# Helical minibinders against Candida MGT1

This site on MGT1 from Candida posed a problem of mixed chemistry. Nonpolar side chains such as the target's valine, proline and tyrosine lay among lysines, arginines and exposed backbone groups, spread over helices, strands and loops. A binder had to cover the greasy parts without depriving the polar ones of partners.

Target sequence: MKQQVLYYKIVENKPFNALLVLDEIGKIYYASIGKNSNAFREQLVNDFKPLKDYQLRPVSTLNHNSAIEEEILKFMKVLKDPSTSQEFEIEFIFGTNLQRKVWNKLLEIPKGQVKTYGDIANELGMKVGSSRAIGNCIGANRIAIIIPCHRVLGFNKKINGYRFGVDAKEYLLKHELGNSYDEFVK

Starting binder, 65 residues: MKSDKRREARAEKRFIARLLSIKMFDAVEQARERSGGSDDSNERAVQAIINLTEILEKRLRKEEQ

Backbone model:
Amino acid sequence: MKQQVLYYKIVENKPFNALLVLDEIGKIYYASIGKNSNAFREQLVNDFKPLKDYQLRPVSTLNHNSAIEEEILKFMKVLKDPSTSQEFEIEFIFGTNLQRKVWNKLLEIPKGQVKTYGDIANELGMKVGSSRAIGNCIGANRIAIIIPCHRVLGFNKKINGYRFGVDAKEYLLKHELGNSYDEFVK
Amino acid sequence: MKSDKRREARAEKRFIARLLSIKMFDAVEQARERSGGSDDSNERAVQAIINLTEILEKRLRKEEQ
Repeated sequence: MKQQVLYYKIVENKPFNALLVLDEIGKIYYASIGKNSNAFREQLVNDFKPLKDYQLRPVSTLNHNSAIEEEILKFMKVLKDPSTSQEFEIEFIFGTNLQRKVWNKLLEIPKGQVKTYGDIANELGMKVGSSRAIGNCIGANRIAIIIPCHRVLGFNKKINGYRFGVDAKEYLLKHELGNSYDEFVK
Repeated sequence: MKSDKRREARAEKRFIARLLSIKMFDAVEQARERSGGSDDSNERAVQAIINLTEILEKRLRKEEQ
């Protein structure tokens, strides 16, 4: 019936910019990262295309909102230095039941650790050969960094892909793993 | 199936309407930055974009029923 209004903000940062979508209480519904901030608006609208119950407005259309401002500053800290620990509240509005199960499992991977697609399949009690299905679910992630799909590697420990670009995955992992990066990522 | 084609057409209309809305908001923000213009003028423009967006979204939801 009535649409929920969500608020978006583009965060300019080097080397990666971000776009966040939040509600009025600072809950995060969507996050993307990339070097080209000009692409964010079309990507956002394209991802929201099947979602008829939401409207998108810039944060600037709100009066001062300390909850949103606080969450944006927290995200900016993590974007600027991915080794930084911050807590976020999120809401799933995307994804199938399987995708959401996978994303919840990813949330259990602590910063400074990595897992393989096979590890995730095994932890979910899925059969041998399910790694491709897991990879497809991980690639559907719409909440960059917070749902840590960048912490999942192939069994060969290489960076094979990332929804937000392999350069972003490399950036996040280098900061999170520090001196241990070359030990875990080949 | 024809229902899949209609669903995709409606989704594409939503995409266009929402992208237009976001582009209009962006234009108001750029105008605000360049001129330091009247707060009333910018507020009226923002409210007009909100109103237009609500009309378009309401029409699109009606088509889905």

Helix 1 of the binder ran from target Lys49 and Lys52, past Val45 and Arg41, to Pro58 and Ser60. Helix 2 met target Thr61, Arg57 and the N-terminus. Each mutant was compared with the parent sequence, meaning the best design up to that point. All structures and effects described here were predicted by models, and none was checked by experiment.

## Charged contacts along both helices

The first mutant combined D26Y in helix 1 with E54Q in helix 2 and was predicted to be strongly deleterious. Binder Asp26 had formed a salt bridge with target Arg41, and binder Glu54 another with target Arg57. Both charges were removed, and the model could no longer place the binder reliably. Lost charge pairing or the bulk of tyrosine may have been responsible, but the substitutions could not be judged separately.

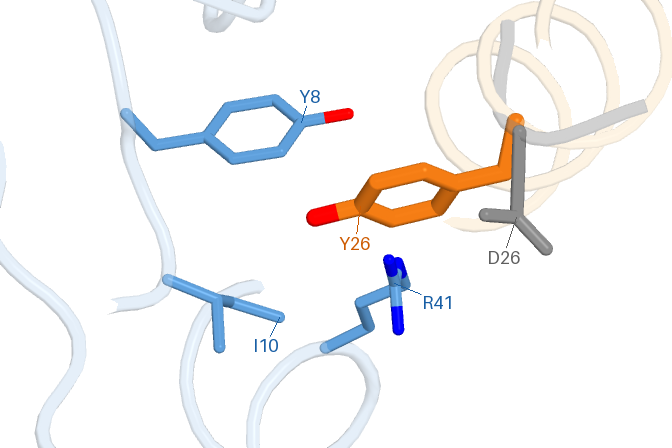
D26Y laid onto the parent's pose near target Tyr8, Ile10 and Arg41, with the old side chain gray, the new one orange and target residues blue. Each close-up shows one of several predicted models, with close polar atoms joined by dashes; only those that persist from model to model count as bonds in the text.

E57K, in helix 2, brought a large predicted loss. Binder Glu57 had rested against target Gln3 and hydrogen-bonded to it, whereas the lysine mutant had no dependable bound structure. Since lysine can also hydrogen-bond to glutamine, a plausible explanation was the positive charge it brought to an already basic surface.

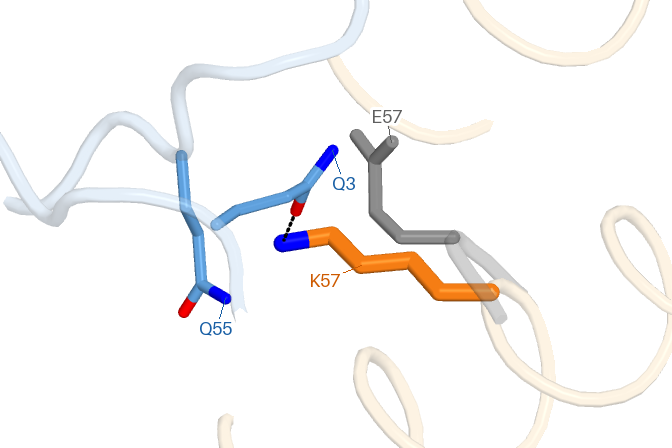
E57K beside target Gln3 and Gln55.

With R18V and E29D together in helix 1, predicted binding was much weaker. Binder Arg18 had lain against target Val45 and hydrogen-bonded to the backbone of Phe48, Leu51 and Tyr54, while binder Glu29 had hydrogen-bonded to target Ser60. The mutant's placement was uncertain. Valine cannot donate side-chain hydrogen bonds and aspartate has less reach than glutamate, so this mutant alone left both under suspicion.

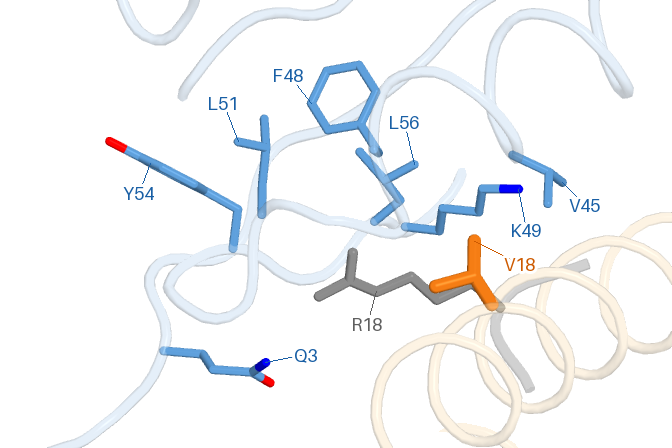
R18V among target Val45, Phe48, Leu51 and Tyr54.

E64D, in the binder's C-terminal loop, was predicted to be neutral. Like the glutamate, Asp64 touched target Lys52 and formed a salt bridge with it. A flexible tail and a long lysine could presumably absorb the loss of a methylene group. The parent sequence kept Glu64.

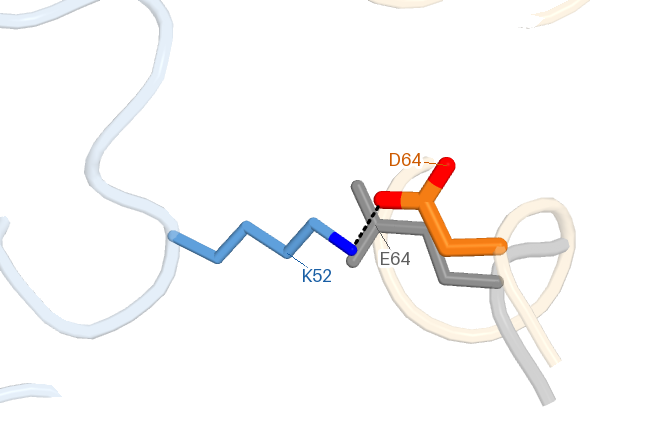
E64D next to target Lys52.

## The aromatic positions of helix 1

F25L was disfavored by the calculation. The ring of binder Phe25 had spanned target Arg57, Pro58 and Thr61, but leucine reached only Pro58. Elsewhere, binder Glu29 settled against target Ser60, and binder Glu57 lost its close fit to target Gln3. The shrunken footprint suggested that hydrophobicity alone could not replace a broad, flat ring.

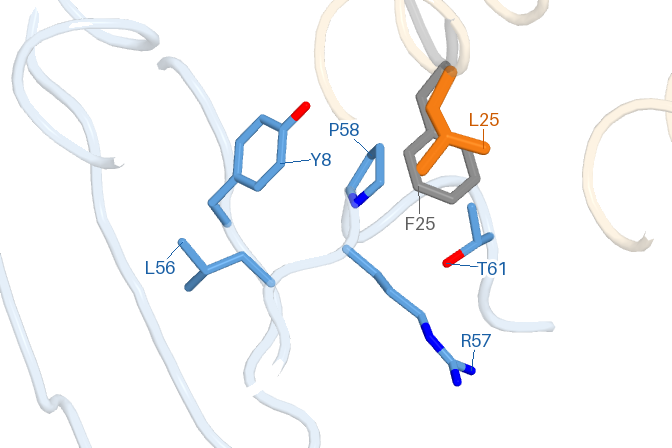
F25L facing target Arg57, Pro58 and Thr61.

F15H was predicted to be beneficial. Binder Phe15 had contacted target Glu42, Val45, Asn46 and Lys49, and histidine retained all but Glu42. Binder Arg18 gained a contact with target Phe48. Meanwhile, binder Ala11 lost touch with target Lys49, binder Arg14 lost its hydrogen bond to that residue's backbone, and binder Arg61 drew back from target Gln3.

The contacts alone therefore did not explain the gain, though a smaller, polar ring may have suited these largely polar neighbors. This mutant became the parent sequence.

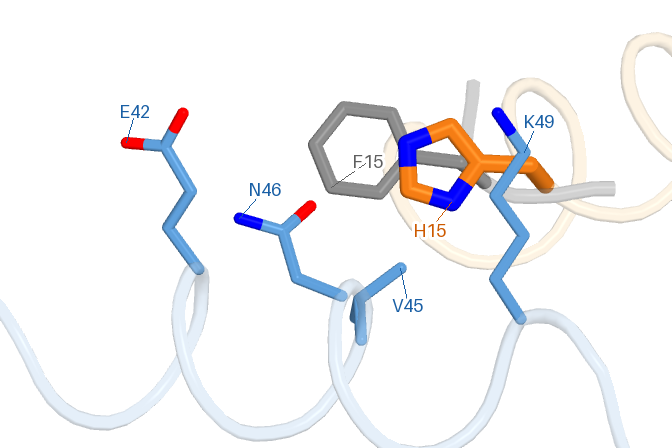
F15H beside target Glu42, Val45, Asn46 and Lys49.

For F25V, the predicted loss was large. With the ring gone from target Arg57, Pro58 and Thr61, no trustworthy binding arrangement emerged. Valine is shorter than leucine and less suited to a helix, so it probably covered even less of this patch.

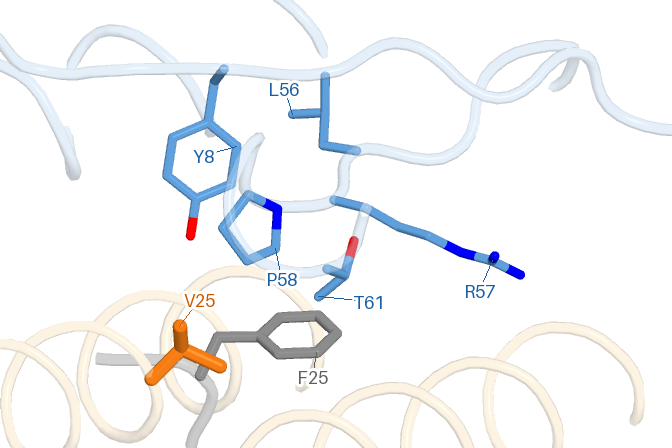
F25V opposite target Arg57, Pro58 and Thr61.

F25P was heavily disfavored by the calculation, which left the binder's position unresolved. Proline gave up the same ring contacts, and it also lacks the backbone NH needed for helical hydrogen bonding. It may therefore have distorted helix 1 as well as uncovering the target surface.

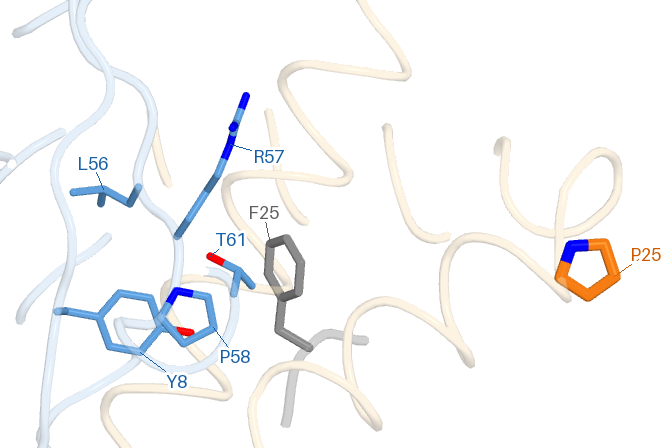
F25P superimposed on the parent's pose near target Arg57, Pro58 and Thr61.

## The patch around target Pro58 and Ser60

E29Q made predicted binding far weaker. Binder Glu29 had hydrogen-bonded to target Ser60, and the glutamine mutant could not be docked with any certainty. Because glutamine keeps nearly the same shape and can still hydrogen-bond, the result pointed to the negative charge as the important property.

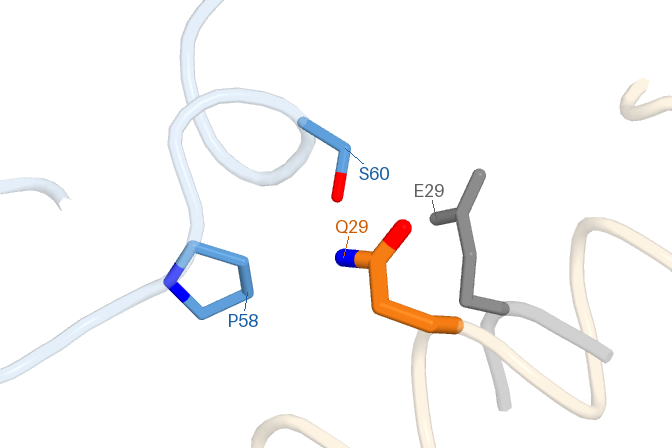
E29Q laid onto the parent's pose beside target Pro58 and Ser60.

The E29R mutant was predicted to be severely deleterious, and gave no reliable complex. It replaced the carboxylate that had engaged target Ser60 with a longer, positive side chain. Repulsion from nearby target Arg41 may have added to the cost of losing the acid.

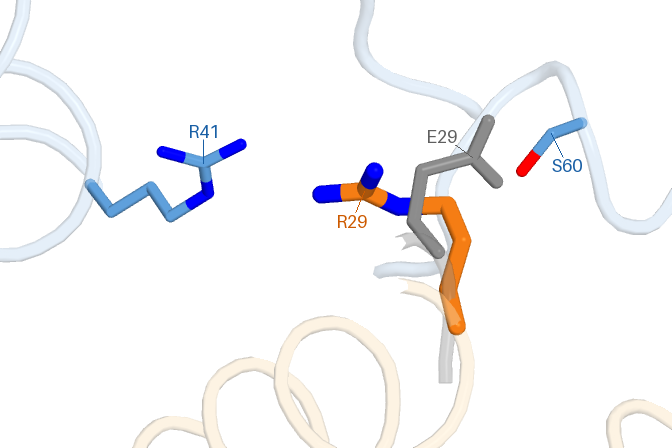
E29R overlaid on the parent's pose near target Arg41 and Ser60.

E29D, this time alone, left predicted binding about the same. Asp29 preserved the hydrogen bond to target Ser60, so charge appeared to matter more than length here. This also made R18V the likelier cause of the earlier double mutant's loss, although the parent sequence had since acquired His15. Glu29 was retained.

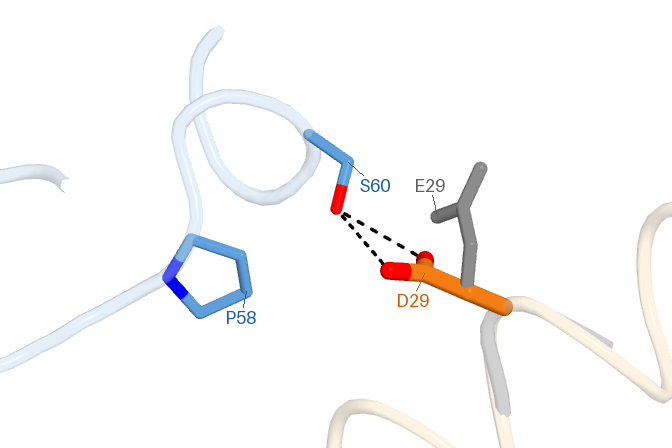
E29D beside target Pro58 and Ser60.

F25D produced a large predicted loss, with no well-defined bound position. Aspartate could in principle pair with target Arg57, but it offered little nonpolar surface to replace the ring over Pro58 and Thr61. An acid evidently did not suit every position near an arginine.

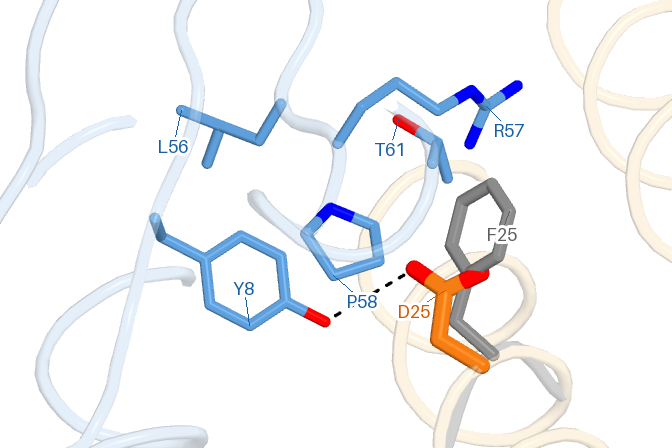
F25D laid onto the parent's pose opposite target Arg57, Pro58 and Thr61.

## The middle of helix 1 and the length of helix 2

The pairing of I22V in helix 1 with N42F in helix 2 was favored by the calculation. Binder Ile22 had touched target Tyr8, Arg41, Val45 and Leu56, and valine kept all but Leu56. Binder Asn42 had made no lasting contact, whereas Phe42 rested against target Ser60. Binder Glu29 also gained a contact with target Pro58.

The new ring may have extended the interface, or the smaller valine may have let helix 1 seat better. Neither substitution was tested alone, and both passed into the new parent sequence.

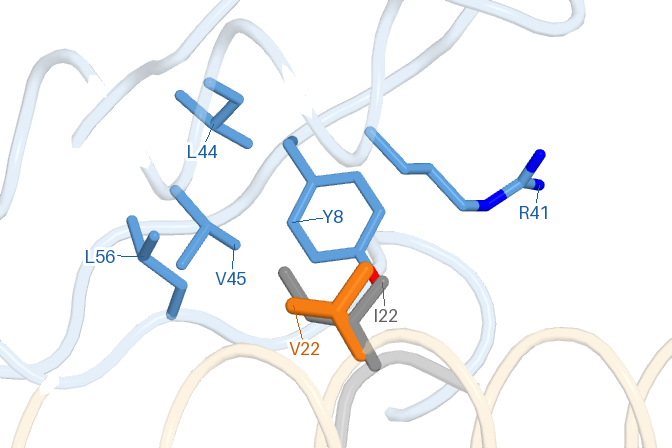
I22V among target Tyr8, Arg41, Leu44, Val45 and Leu56.

T53S, in helix 2, had essentially no predicted effect. Binder Thr53 had leaned on target Gln55, which serine only grazed, and binder Phe42 lost its contact with target Ser60. Neither contact seemed decisive, a further reason not to credit the preceding gain to Phe42 alone. Thr53 stayed in the parent sequence.

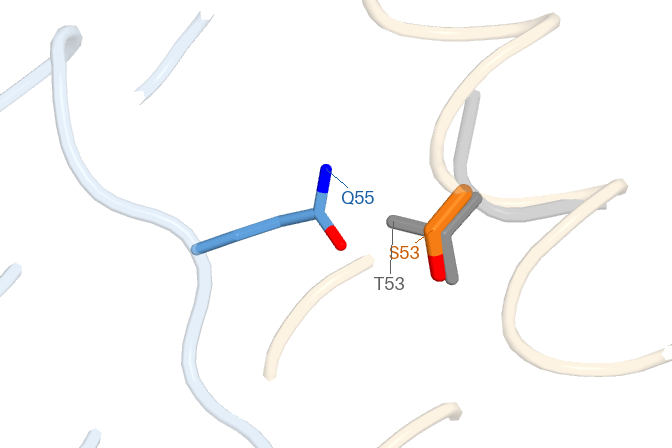
T53S next to target Gln55.

Combining M24G in helix 1 with E43R in helix 2 was predicted to be highly deleterious. Neither binder residue had been in steady contact with the target, so direct contacts did not explain why the model lost a reliable placement. Glycine may have destabilized helix 1, or the charge reversal may have upset the binder's fold or its electrostatic match to the site.

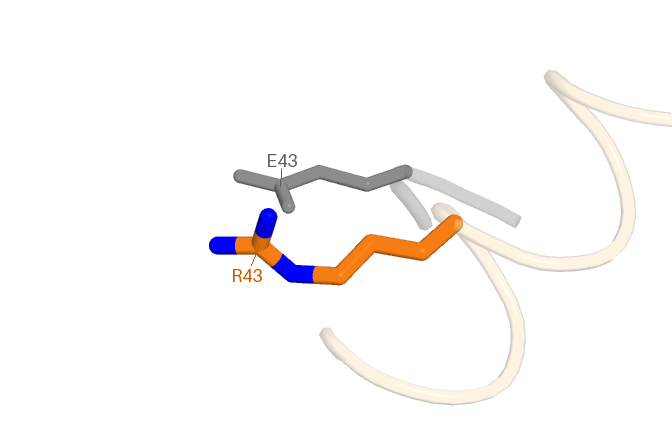
E43R laid onto the parent's pose, with no target residue close enough to be drawn.

F25Y together with E57N was predicted to be neutral. Binder Tyr25 covered target Arg57, Pro58 and Thr61 as phenylalanine had, supporting the case for an aromatic ring. Binder Asn57 hydrogen-bonded to target Gln3, which Glu57 had merely touched in this parent, while the salt bridge between binder Glu54 and target Arg57 disappeared. Neither that bridge nor an acid at binder position 57 appeared essential, though opposing effects could have canceled. The parent sequence was unchanged.

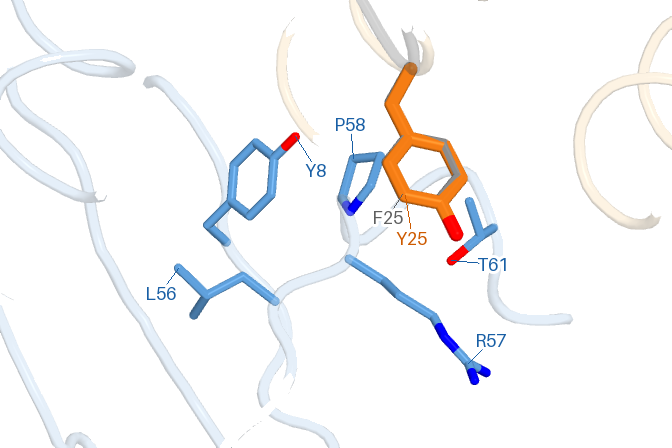
F25Y facing target Arg57, Pro58 and Thr61.

## Target Val45 and the N-terminal edge

L19K, in helix 1, was strongly disfavored by the calculation. Binder Leu19 had nestled against target Glu42 and Val45, and the lysine mutant yielded no credible complex. A possible salt bridge with Glu42 apparently could not make up for placing a charge where leucine had covered the nonpolar Val45.

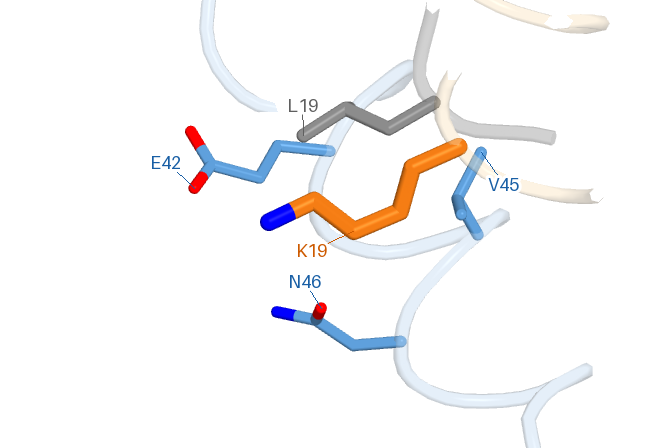
L19K superimposed on the parent's pose near target Glu42, Val45 and Asn46.

With R7E in helix 1 and R61E in helix 2, predicted binding was far weaker and the binder's location uncertain. Binder Arg7 had no persistent target contact, and by this stage binder Arg61 only brushed target Met1 and Gln3, so the contacts accounted for little. Arg61 had paired with target Asp53 in the starting design, and glutamate might have repelled that residue. The two reversals might also have disturbed charge pairing within the binder.

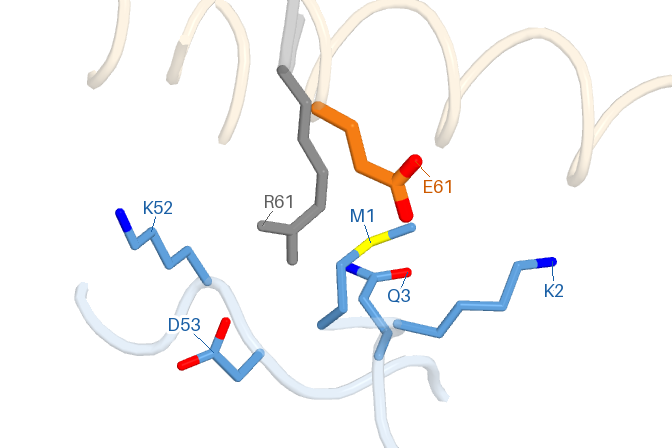
R61E laid onto the parent's pose near target Met1, Gln3, Lys52 and Asp53.

## The interface as a whole

The best design carried F15H, I22V and N42F, and showed a large predicted gain over the start. In its confidently modeled interface, binder His15 also hydrogen-bonded to target Asn46, and binder Glu29 joined Asp26 in pairing with target Arg41.

Final binder: MKSDKRREARAEKRHIARLLSVKMFDAVEQARERSGGSDDSFERAVQAIINLTEILEKRLRKEEQ

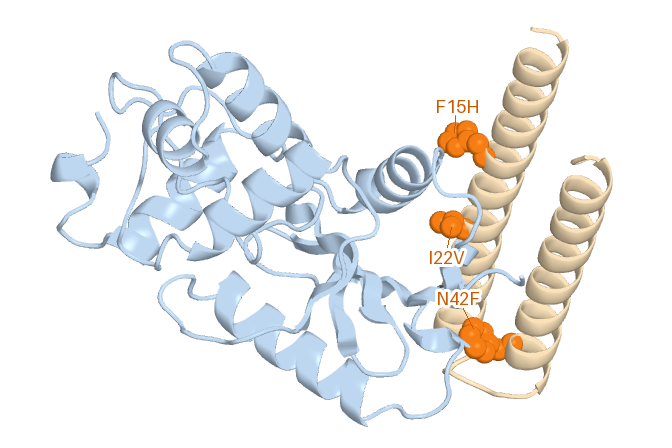
The final complex, with the target pale blue, the binder pale orange and the side chains that differ from the start as orange spheres.

The predictions favored an interface carried mainly by helix 1. Binder position 25 called for an aromatic ring over target Arg57, Pro58 and Thr61, and position 29 for a carboxylate of either length near Ser60 and Arg41. Histidine was preferred to phenylalanine at position 15, and leucine to lysine at position 19, against target Val45. Val22 and Phe42 were favored as a pair. Binder Arg18, which engaged the target backbone, and Asp26, which engaged Arg41, looked worth keeping, though neither was changed alone.

The calculations allowed more freedom at the edges, accepting serine at binder position 53, aspartate at 64 and, alongside Tyr25, asparagine at 57. They argued against nonaromatic residues at 25, loss of the acid at 29, and positive charge at 19, 29 or 57. The paired substitutions also counseled caution with helix glycines and charge reversals, even at positions that did not touch the target.